# Mutating a nanobody against a Bacillaceae cupin protein

The starting design is a 121-residue nanobody that sits with all its CDR loops against the target, a cupin domain-containing protein from Bacillaceae.

Target sequence: MDNPLFTPFLVVLNPGENQGNNITHKGQEFLYVIEGTLTVQIDQEGYILRRFDSIFLDSSKPHYWLNKTEKAVKFLCVTAEGE

Starting design: QVQLQESGGGLVQAGGSLRLSCAASGTIFRIYLDGWYRQAPGKEREFVAAIIIGGYTDYADSVKGRFTISRDNAKNTVYLQMNSLKPEDTAVYYCAVNTNGIVSRDNYDYWGQGTQVTVSS

Computed backbone of the complex, before any changes:
Amino acid sequence: MDNPLFTPFLVVLNPGENQGNNITHKGQEFLYVIEGTLTVQIDQEGYILRRFDSIFLDSSKPHYWLNKTEKAVKFLCVTAEGE
Amino acid sequence: QVQLQESGGGLVQAGGSLRLSCAASGTIFRIYLDGWYRQAPGKEREFVAAIIIGGYTDYADSVKGRFTISRDNAKNTVYLQMNSLKPEDTAVYYCAVNTNGIVSRDNYDYWGQGTQVTVSS
Repeated sequence: MDNPLFTPFLVVLNPGENQGNNITHKGQEFLYVIEGTLTVQIDQEGYILRRFDSIFLDSSKPHYWLNKTEKAVKFLCVTAEGE
Repeated sequence: QVQLQESGGGLVQAGGSLRLSCAASGTIFRIYLDGWYRQAPGKEREFVAAIIIGGYTDYADSVKGRFTISRDNAKNTVYLQMNSLKPEDTAVYYCAVNTNGIVSRDNYDYWGQGTQVTVSS
């Protein structure tokens, strides 16, 4: 597959990792939590995703994913960049 | 088969700045994670900074606020802007990438050869 429309990848965040600020990028993003609890900030709202929860977001809005727990969180991230 | 080449190292006075580059070449479908690590003589290699595809960044406490990681997707190149350099930043700096899509801080499948950074007092 040479020019995919989607970029899927798995992320494991340990406590205290990924301490940046909100970002924006072109396109859309889908998140699906496999294990643990993920906090997703979109604009000024926070969303708590537990195991098997998902969210679909417009990546052009300021957003970030954080691990605010004391255990690792594992989640699938699928990004798509629009034209 | 991915090859990584660091550049931009050198000798600099304390308080100065350097910008490291890491160019990736070879057969690359996607880079999901770029990392910078450093190793001073007699010490273990330590984490410096990482950037996940999309722009998510993380830094070691010792460099936070002074170093900035960034990526140029068109050039498959990751950068480390190092400001306010201190003698304790002296080390060989290595870049690393994850191309397998299982992203965690310690999961890199290719490493560069290293570039020397020396900060004199």

Residues are numbered sequentially along each chain, not by an antibody scheme. All structures and binding outcomes here are computed, not measured.

In the binder's CDR1, F29 rests on target M1 and P4, R30 on T7, and Y32 on T7 and F9. In CDR2, I52 and I53 meet target F9, Y56 nestles among target I23, Y64 and W65, and D58 lies against target E17 and N18. CDR3 pairs its backbone with the target strand carrying L10 and V12, while its R105 forms a salt bridge with target E17. Each trial mutates the best design so far, called the working design, and is compared with it.

1. Should the R105N variant bind the target worse than the working design? Yes, it is predicted to bind far worse. Binder R105 lies against target E17 and pairs with its negative charge. Asparagine is shorter and neutral, so it probably cannot stand in, and the variant has no reliable placement on the target.

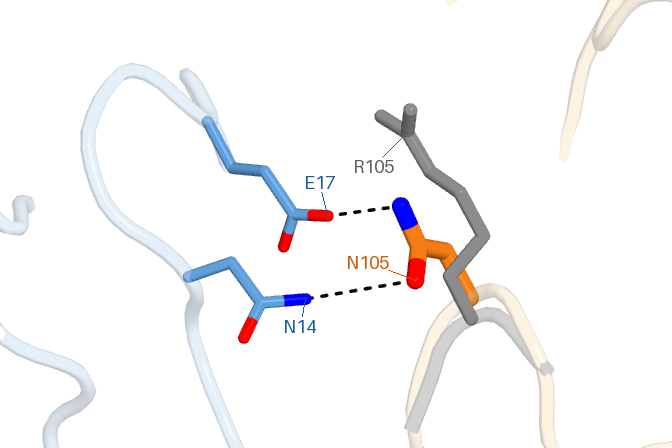
R105N beside target N14 and E17, with the old side chain in gray, the new one in orange and target residues in blue. The close-ups each come from a single predicted structure, whose polar contacts are dashed; the text goes by what most predictions agree on, which may be fewer bonds.

2. Is R105G predicted to improve on the working design? No, it is a large step backward, with no dependable binding position. Glycine removes the side chain that reaches target E17, and its flexibility may also loosen CDR3.

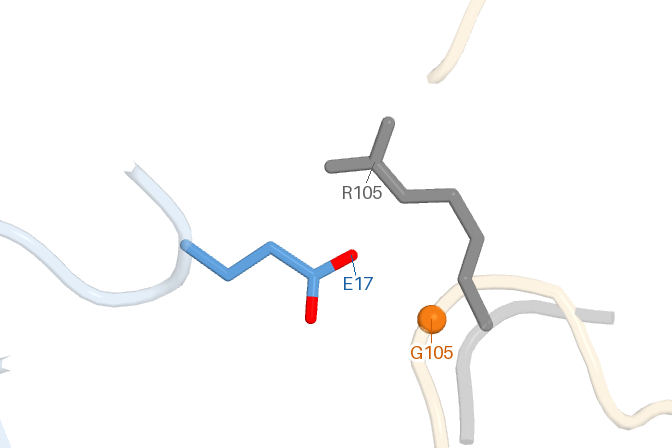
R105G with target E17.

3. Would G54D together with V103S make the binder worse or better? Far worse, by prediction, and its position becomes uncertain. Binder G54 only grazes target I23 and H25, where aspartate would add bulk and charge. Binder V103 rests on target V11 within the backbone pairing, where serine would offer less nonpolar surface. Either mutation could be responsible.

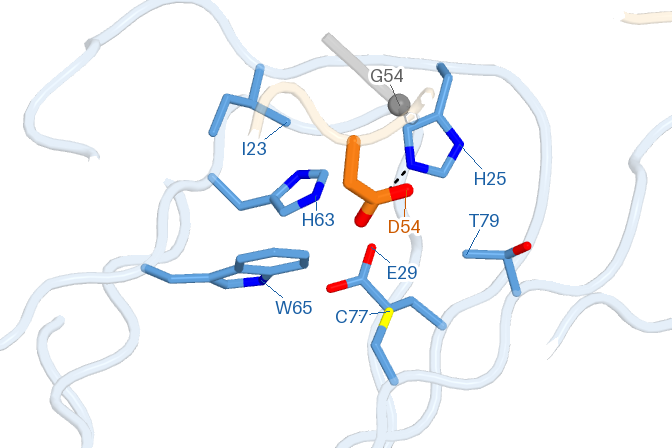
G54D among target residues including I23, H25, E29 and H63.

4. Does the R30S variant lose affinity? Yes, the predicted loss is large, and no clear binding arrangement emerges. Binder R30 leans on target T7, which a short serine may not reach, but that modest contact hardly explains so large an effect.

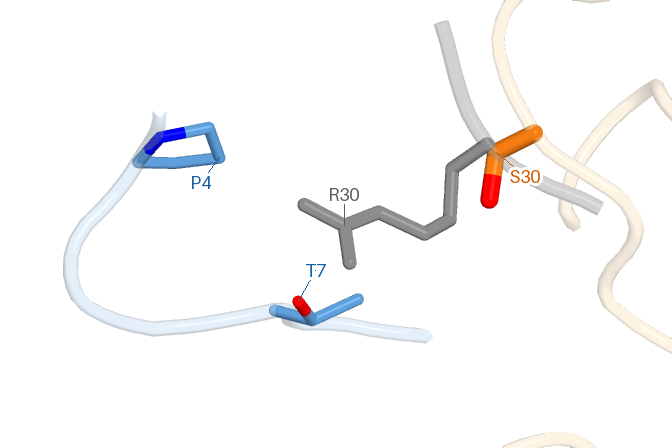
R30S near target P4 and T7.

5. Should F29I combined with Y32S bind worse than the working design? Yes, far worse in the computed comparison, and the binder cannot be placed with confidence. Binder F29 covers target M1 and P4, and Y32 covers T7 and F9. Replacing both rings with smaller side chains probably strips CDR1 of packing surface, though their effects cannot be separated.

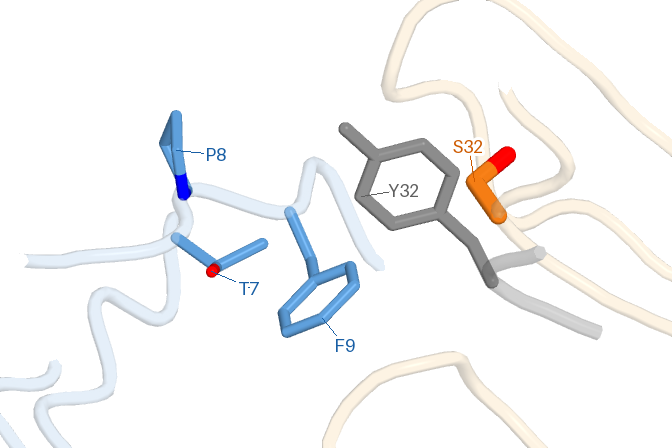
Y32S beside target T7, P8 and F9.

6. Is I53K with D58E predicted to be an improvement? No, it is a step backward, with an uncertain binding position. Lysine brings charge to where binder I53 touches the ring of target F9. Glutamate keeps the charge of binder D58, but its extra length may spoil the hydrogen bond to the backbone of target N18. Either is a plausible cause.

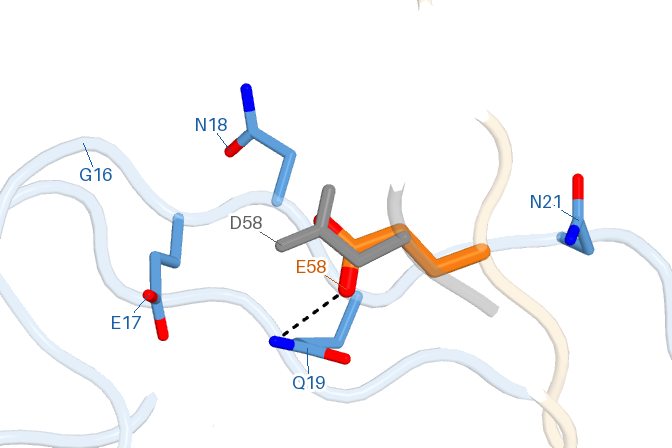
D58E near target G16, E17, N18 and Q19.

7. Would Y32F make binding worse or better? Neither: the prediction is about the same, so the working design keeps tyrosine. Phenylalanine still meets target T7 and F9, suggesting that the ring matters more than the hydroxyl. Binder R30 leaves target T7 and binder I52 leaves target F9, at no evident net cost.

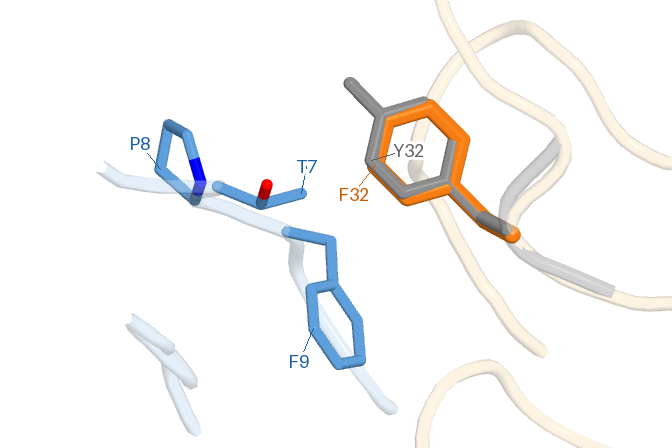
Y32F with target T7, P8 and F9.

8. Does Y32F combined with V103A lose affinity? No, it gains predicted affinity, and both mutations enter the working design. Binder A103 keeps the backbone hydrogen bonds to target L10 and V12 and touches F9 as well as V11, while binder F32 retains F9 but not T7. Further along CDR3, S104 now meets target V12 and D106 hydrogen-bonds to target N14. The R30 and I52 contacts lapse as in trial 7. Since Y32F alone is neutral, the gain points to V103A, at least alongside F32. The smaller side chain may let CDR3 settle closer to the strand.

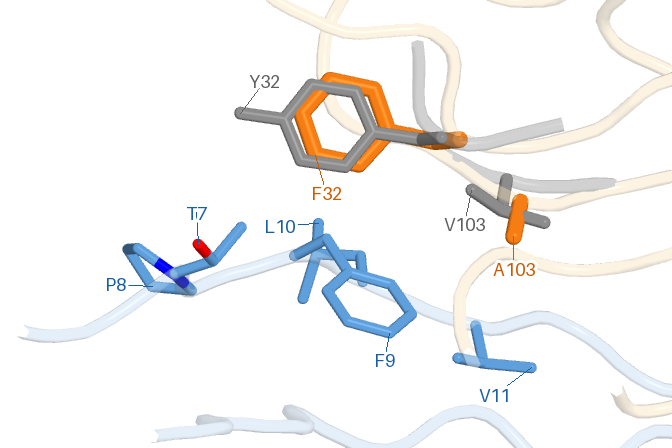
V103A and Y32F along target residues T7 to V11.

9. Should G55R bind worse than the working design? No, it is expected to bind better, and it is carried forward. Binder G55 scarcely reaches target I23, whereas arginine lies against target H25 and forms a salt bridge with E81. This added reach plausibly explains the gain. Elsewhere, binder I52 regains target F9, and binder Y56 loses its hydrogen bond to target W65.

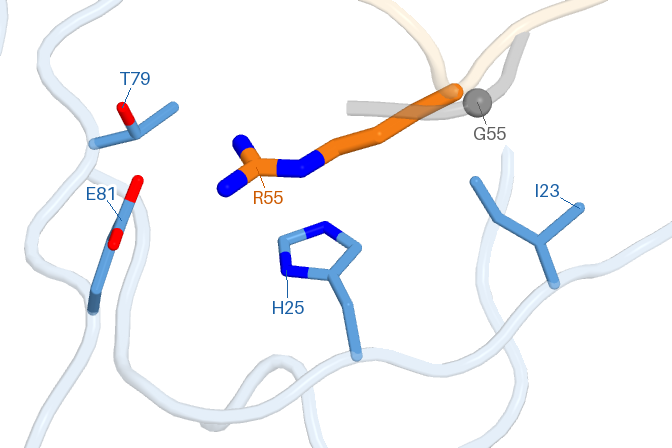
G55R with target I23, H25, T79 and E81.

10. Is D58F predicted to improve on the working design? No, it falls far behind and has no trustworthy placement. In the working design, binder D58 touches target N18 and hydrogen-bonds to the backbone of N18 and Q19. Phenylalanine's side chain cannot accept those bonds and may crowd this target loop.

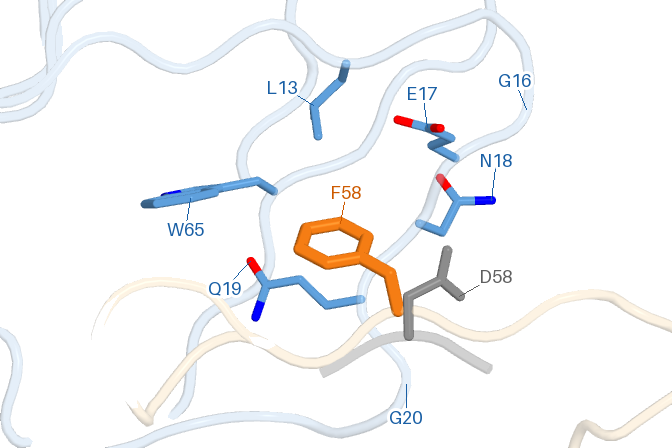
D58F among target residues including N18, Q19 and W65.

11. Would I52M make the binder worse or better? Much worse, as modelled. Binder I52 sits against target F9 and W65, but methionine meets V11 instead. Binder Y56 and T57 also lose their contacts with target Y64, and binder D58 loses its bond to Q19. The compact, branched isoleucine seems to seat the surrounding loop in a way that a longer hydrophobic side chain does not.

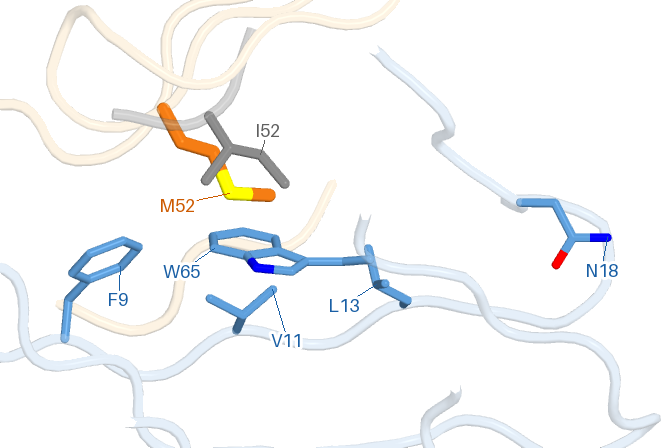
I52M near target F9, V11, L13 and W65.

12. Does the R105F variant lose affinity? Yes, predicted affinity drops sharply, and the binding position is unresolved. Phenylalanine offers bulk but no positive charge for target E17. Together with the asparagine and glycine results, this suggests that the salt bridge is what makes binder R105 valuable.

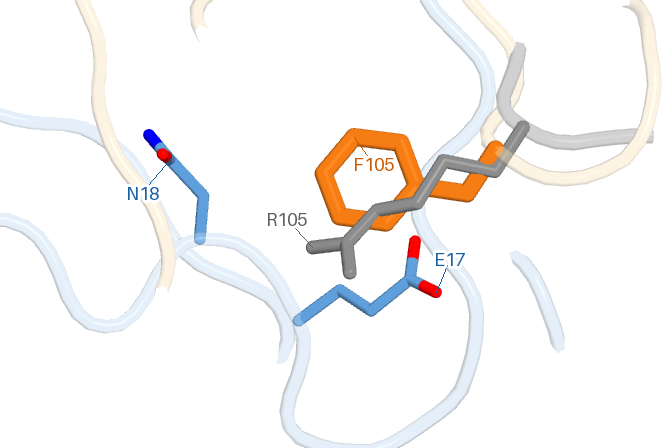
R105F beside target E17 and N18.

13. Should Y56K bind worse than the working design? Yes, it is computed to bind far worse, with no convincing fit. Binder Y56 presses against target I23, H63, Y64 and W65 and hydrogen-bonds to H25, E29 and H63. Lysine could in principle pair with E29, but probably cannot replace a flat ring that fills the space while holding a hydroxyl in position.

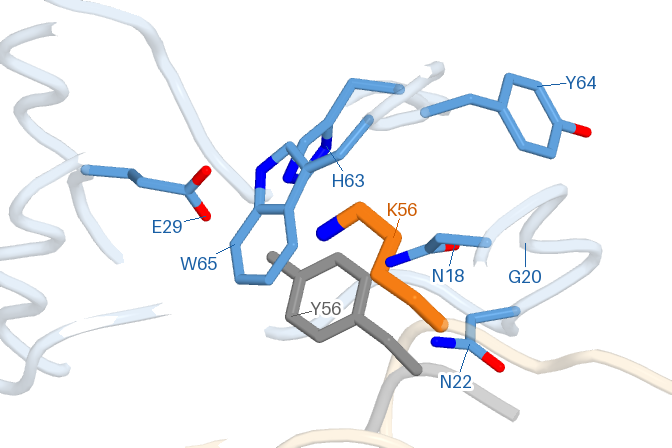
Y56K among target residues including E29, H63, Y64 and W65.

14. Is D58A predicted to be an improvement? No, it is a major setback, and its placement is unreliable. Alanine is unlikely to crowd anything, so the likelier cause is losing the hydrogen bonds from binder D58 to the backbone of target N18 and Q19. That reading also fits D58F.

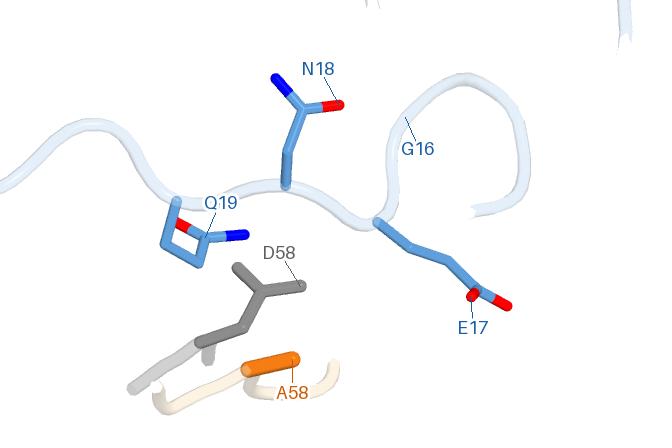
D58A with target G16, E17, N18 and Q19.

15. Would S104K make binding worse or better? Worse, according to the prediction. Lysine touches target V12 just as serine does, but binder D106 loses its hydrogen bond to target N14. The long, positive side chain may draw D106 away or shift this part of CDR3.

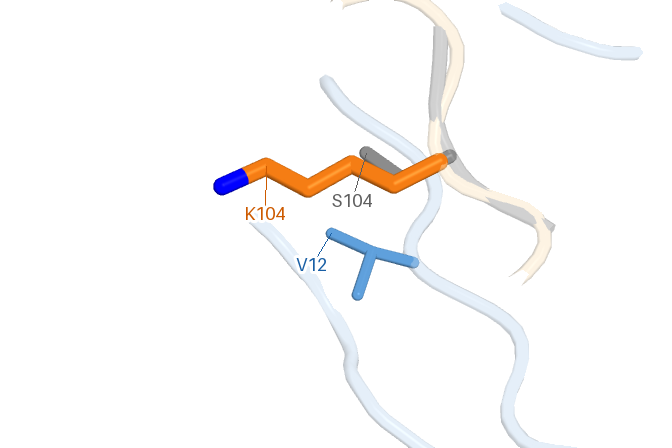
S104K beside target V12.

16. Does the S104D variant lose affinity? No, its predicted affinity rises, and D104 joins the working design. Aspartate also rests on target V12, and no contact is gained elsewhere, so the contacts do not explain the improvement. The contrast with lysine hints that negative charge suits this position.

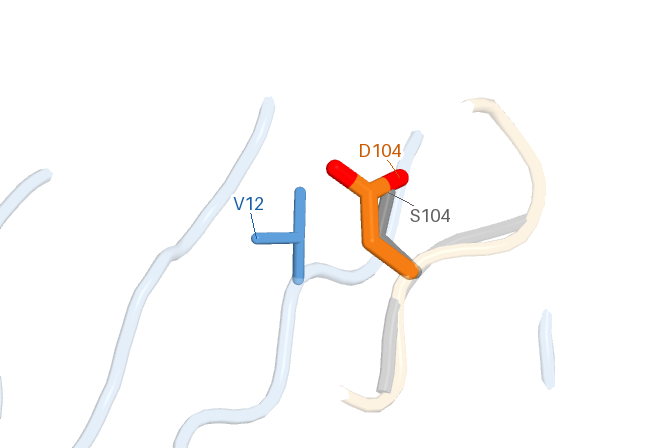
S104D beside target V12.

17. Should F32V together with R55T bind worse than the working design? Yes, it is predicted to be far worse. Valine hardly reaches target F9, which binder F32 covers. Threonine keeps the contact of binder R55 with target H25, and the E81 salt bridge is already absent from the working design's model. Binder F29, I52 and Y56 lose their packing against target P4, W65 and Y64 respectively, although binder R30 gains a hydrogen bond to the backbone of target P8. The binder appears to shift, but neither mutation can be blamed alone.

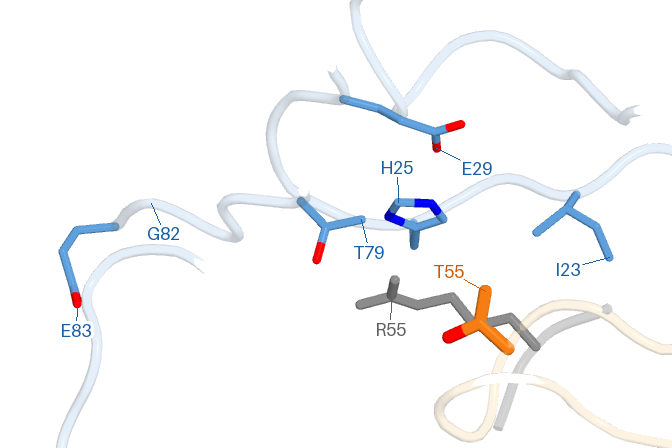
R55T near target I23, H25, E29 and T79.

18. Is D58K with D104G predicted to improve on the working design? No, it is a long step backward, leaving no well-defined complex. Lysine's side chain cannot accept hydrogen bonds from the backbone of target N18 and Q19, and glycine removes the side chain touching target V12. The other trials at binder position 58 make D58K a suspect, but D104G may contribute.

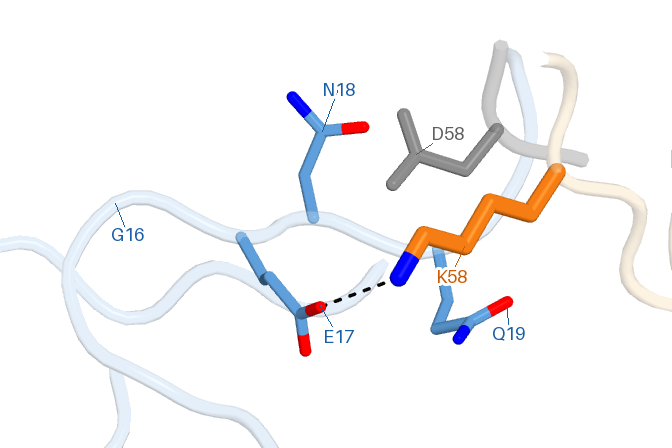
D58K with target G16, E17, N18 and Q19.

The best design overall is the one from trial 16, carrying Y32F, G55R, V103A and S104D. It is predicted to bind far better than the starting design, and its interface is modelled with confidence.

Final design: QVQLQESGGGLVQAGGSLRLSCAASGTIFRIFLDGWYRQAPGKEREFVAAIIIGRYTDYADSVKGRFTISRDNAKNTVYLQMNSLKPEDTAVYYCAVNTNGIADRDNYDYWGQGTQVTVSS

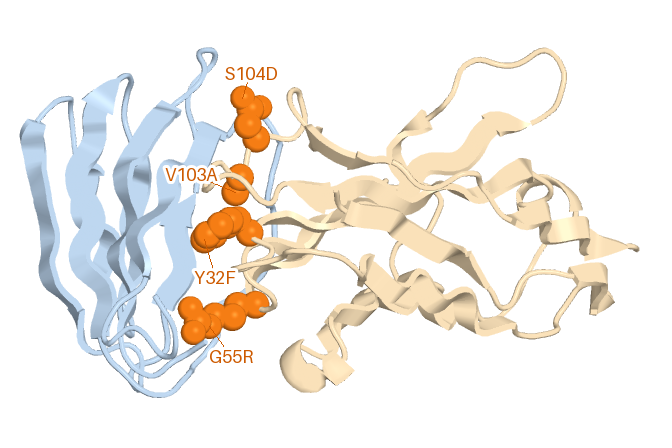
The whole final complex, with the target in pale blue, the binder in pale orange and the side chains that differ from the start as orange spheres.

Against this target, the predictions favor a binder that surrounds target F9 with well-fitted nonpolar side chains: an aromatic ring at 32, isoleucines at 52 and 53, and a small alanine at 103, where CDR3 pairs with the backbone of target L10 and V12. They also favor keeping the binder's polar anchors: tyrosine at 56 for the site around target E29 and H63, aspartate at 58 for the backbone of target N18 and Q19, and arginine at 105 for target E17. Arginine at binder position 55, against target H25, and aspartate at 104, against target V12, each add to predicted binding.

The predictions disfavor replacing those anchors, putting methionine at binder position 52 or lysine at 104, and shortening R30 to serine. Shrinking the binder's rings at 29 and 32, or adding charge at 53 or 54, also looks risky, though that evidence comes only from paired mutations.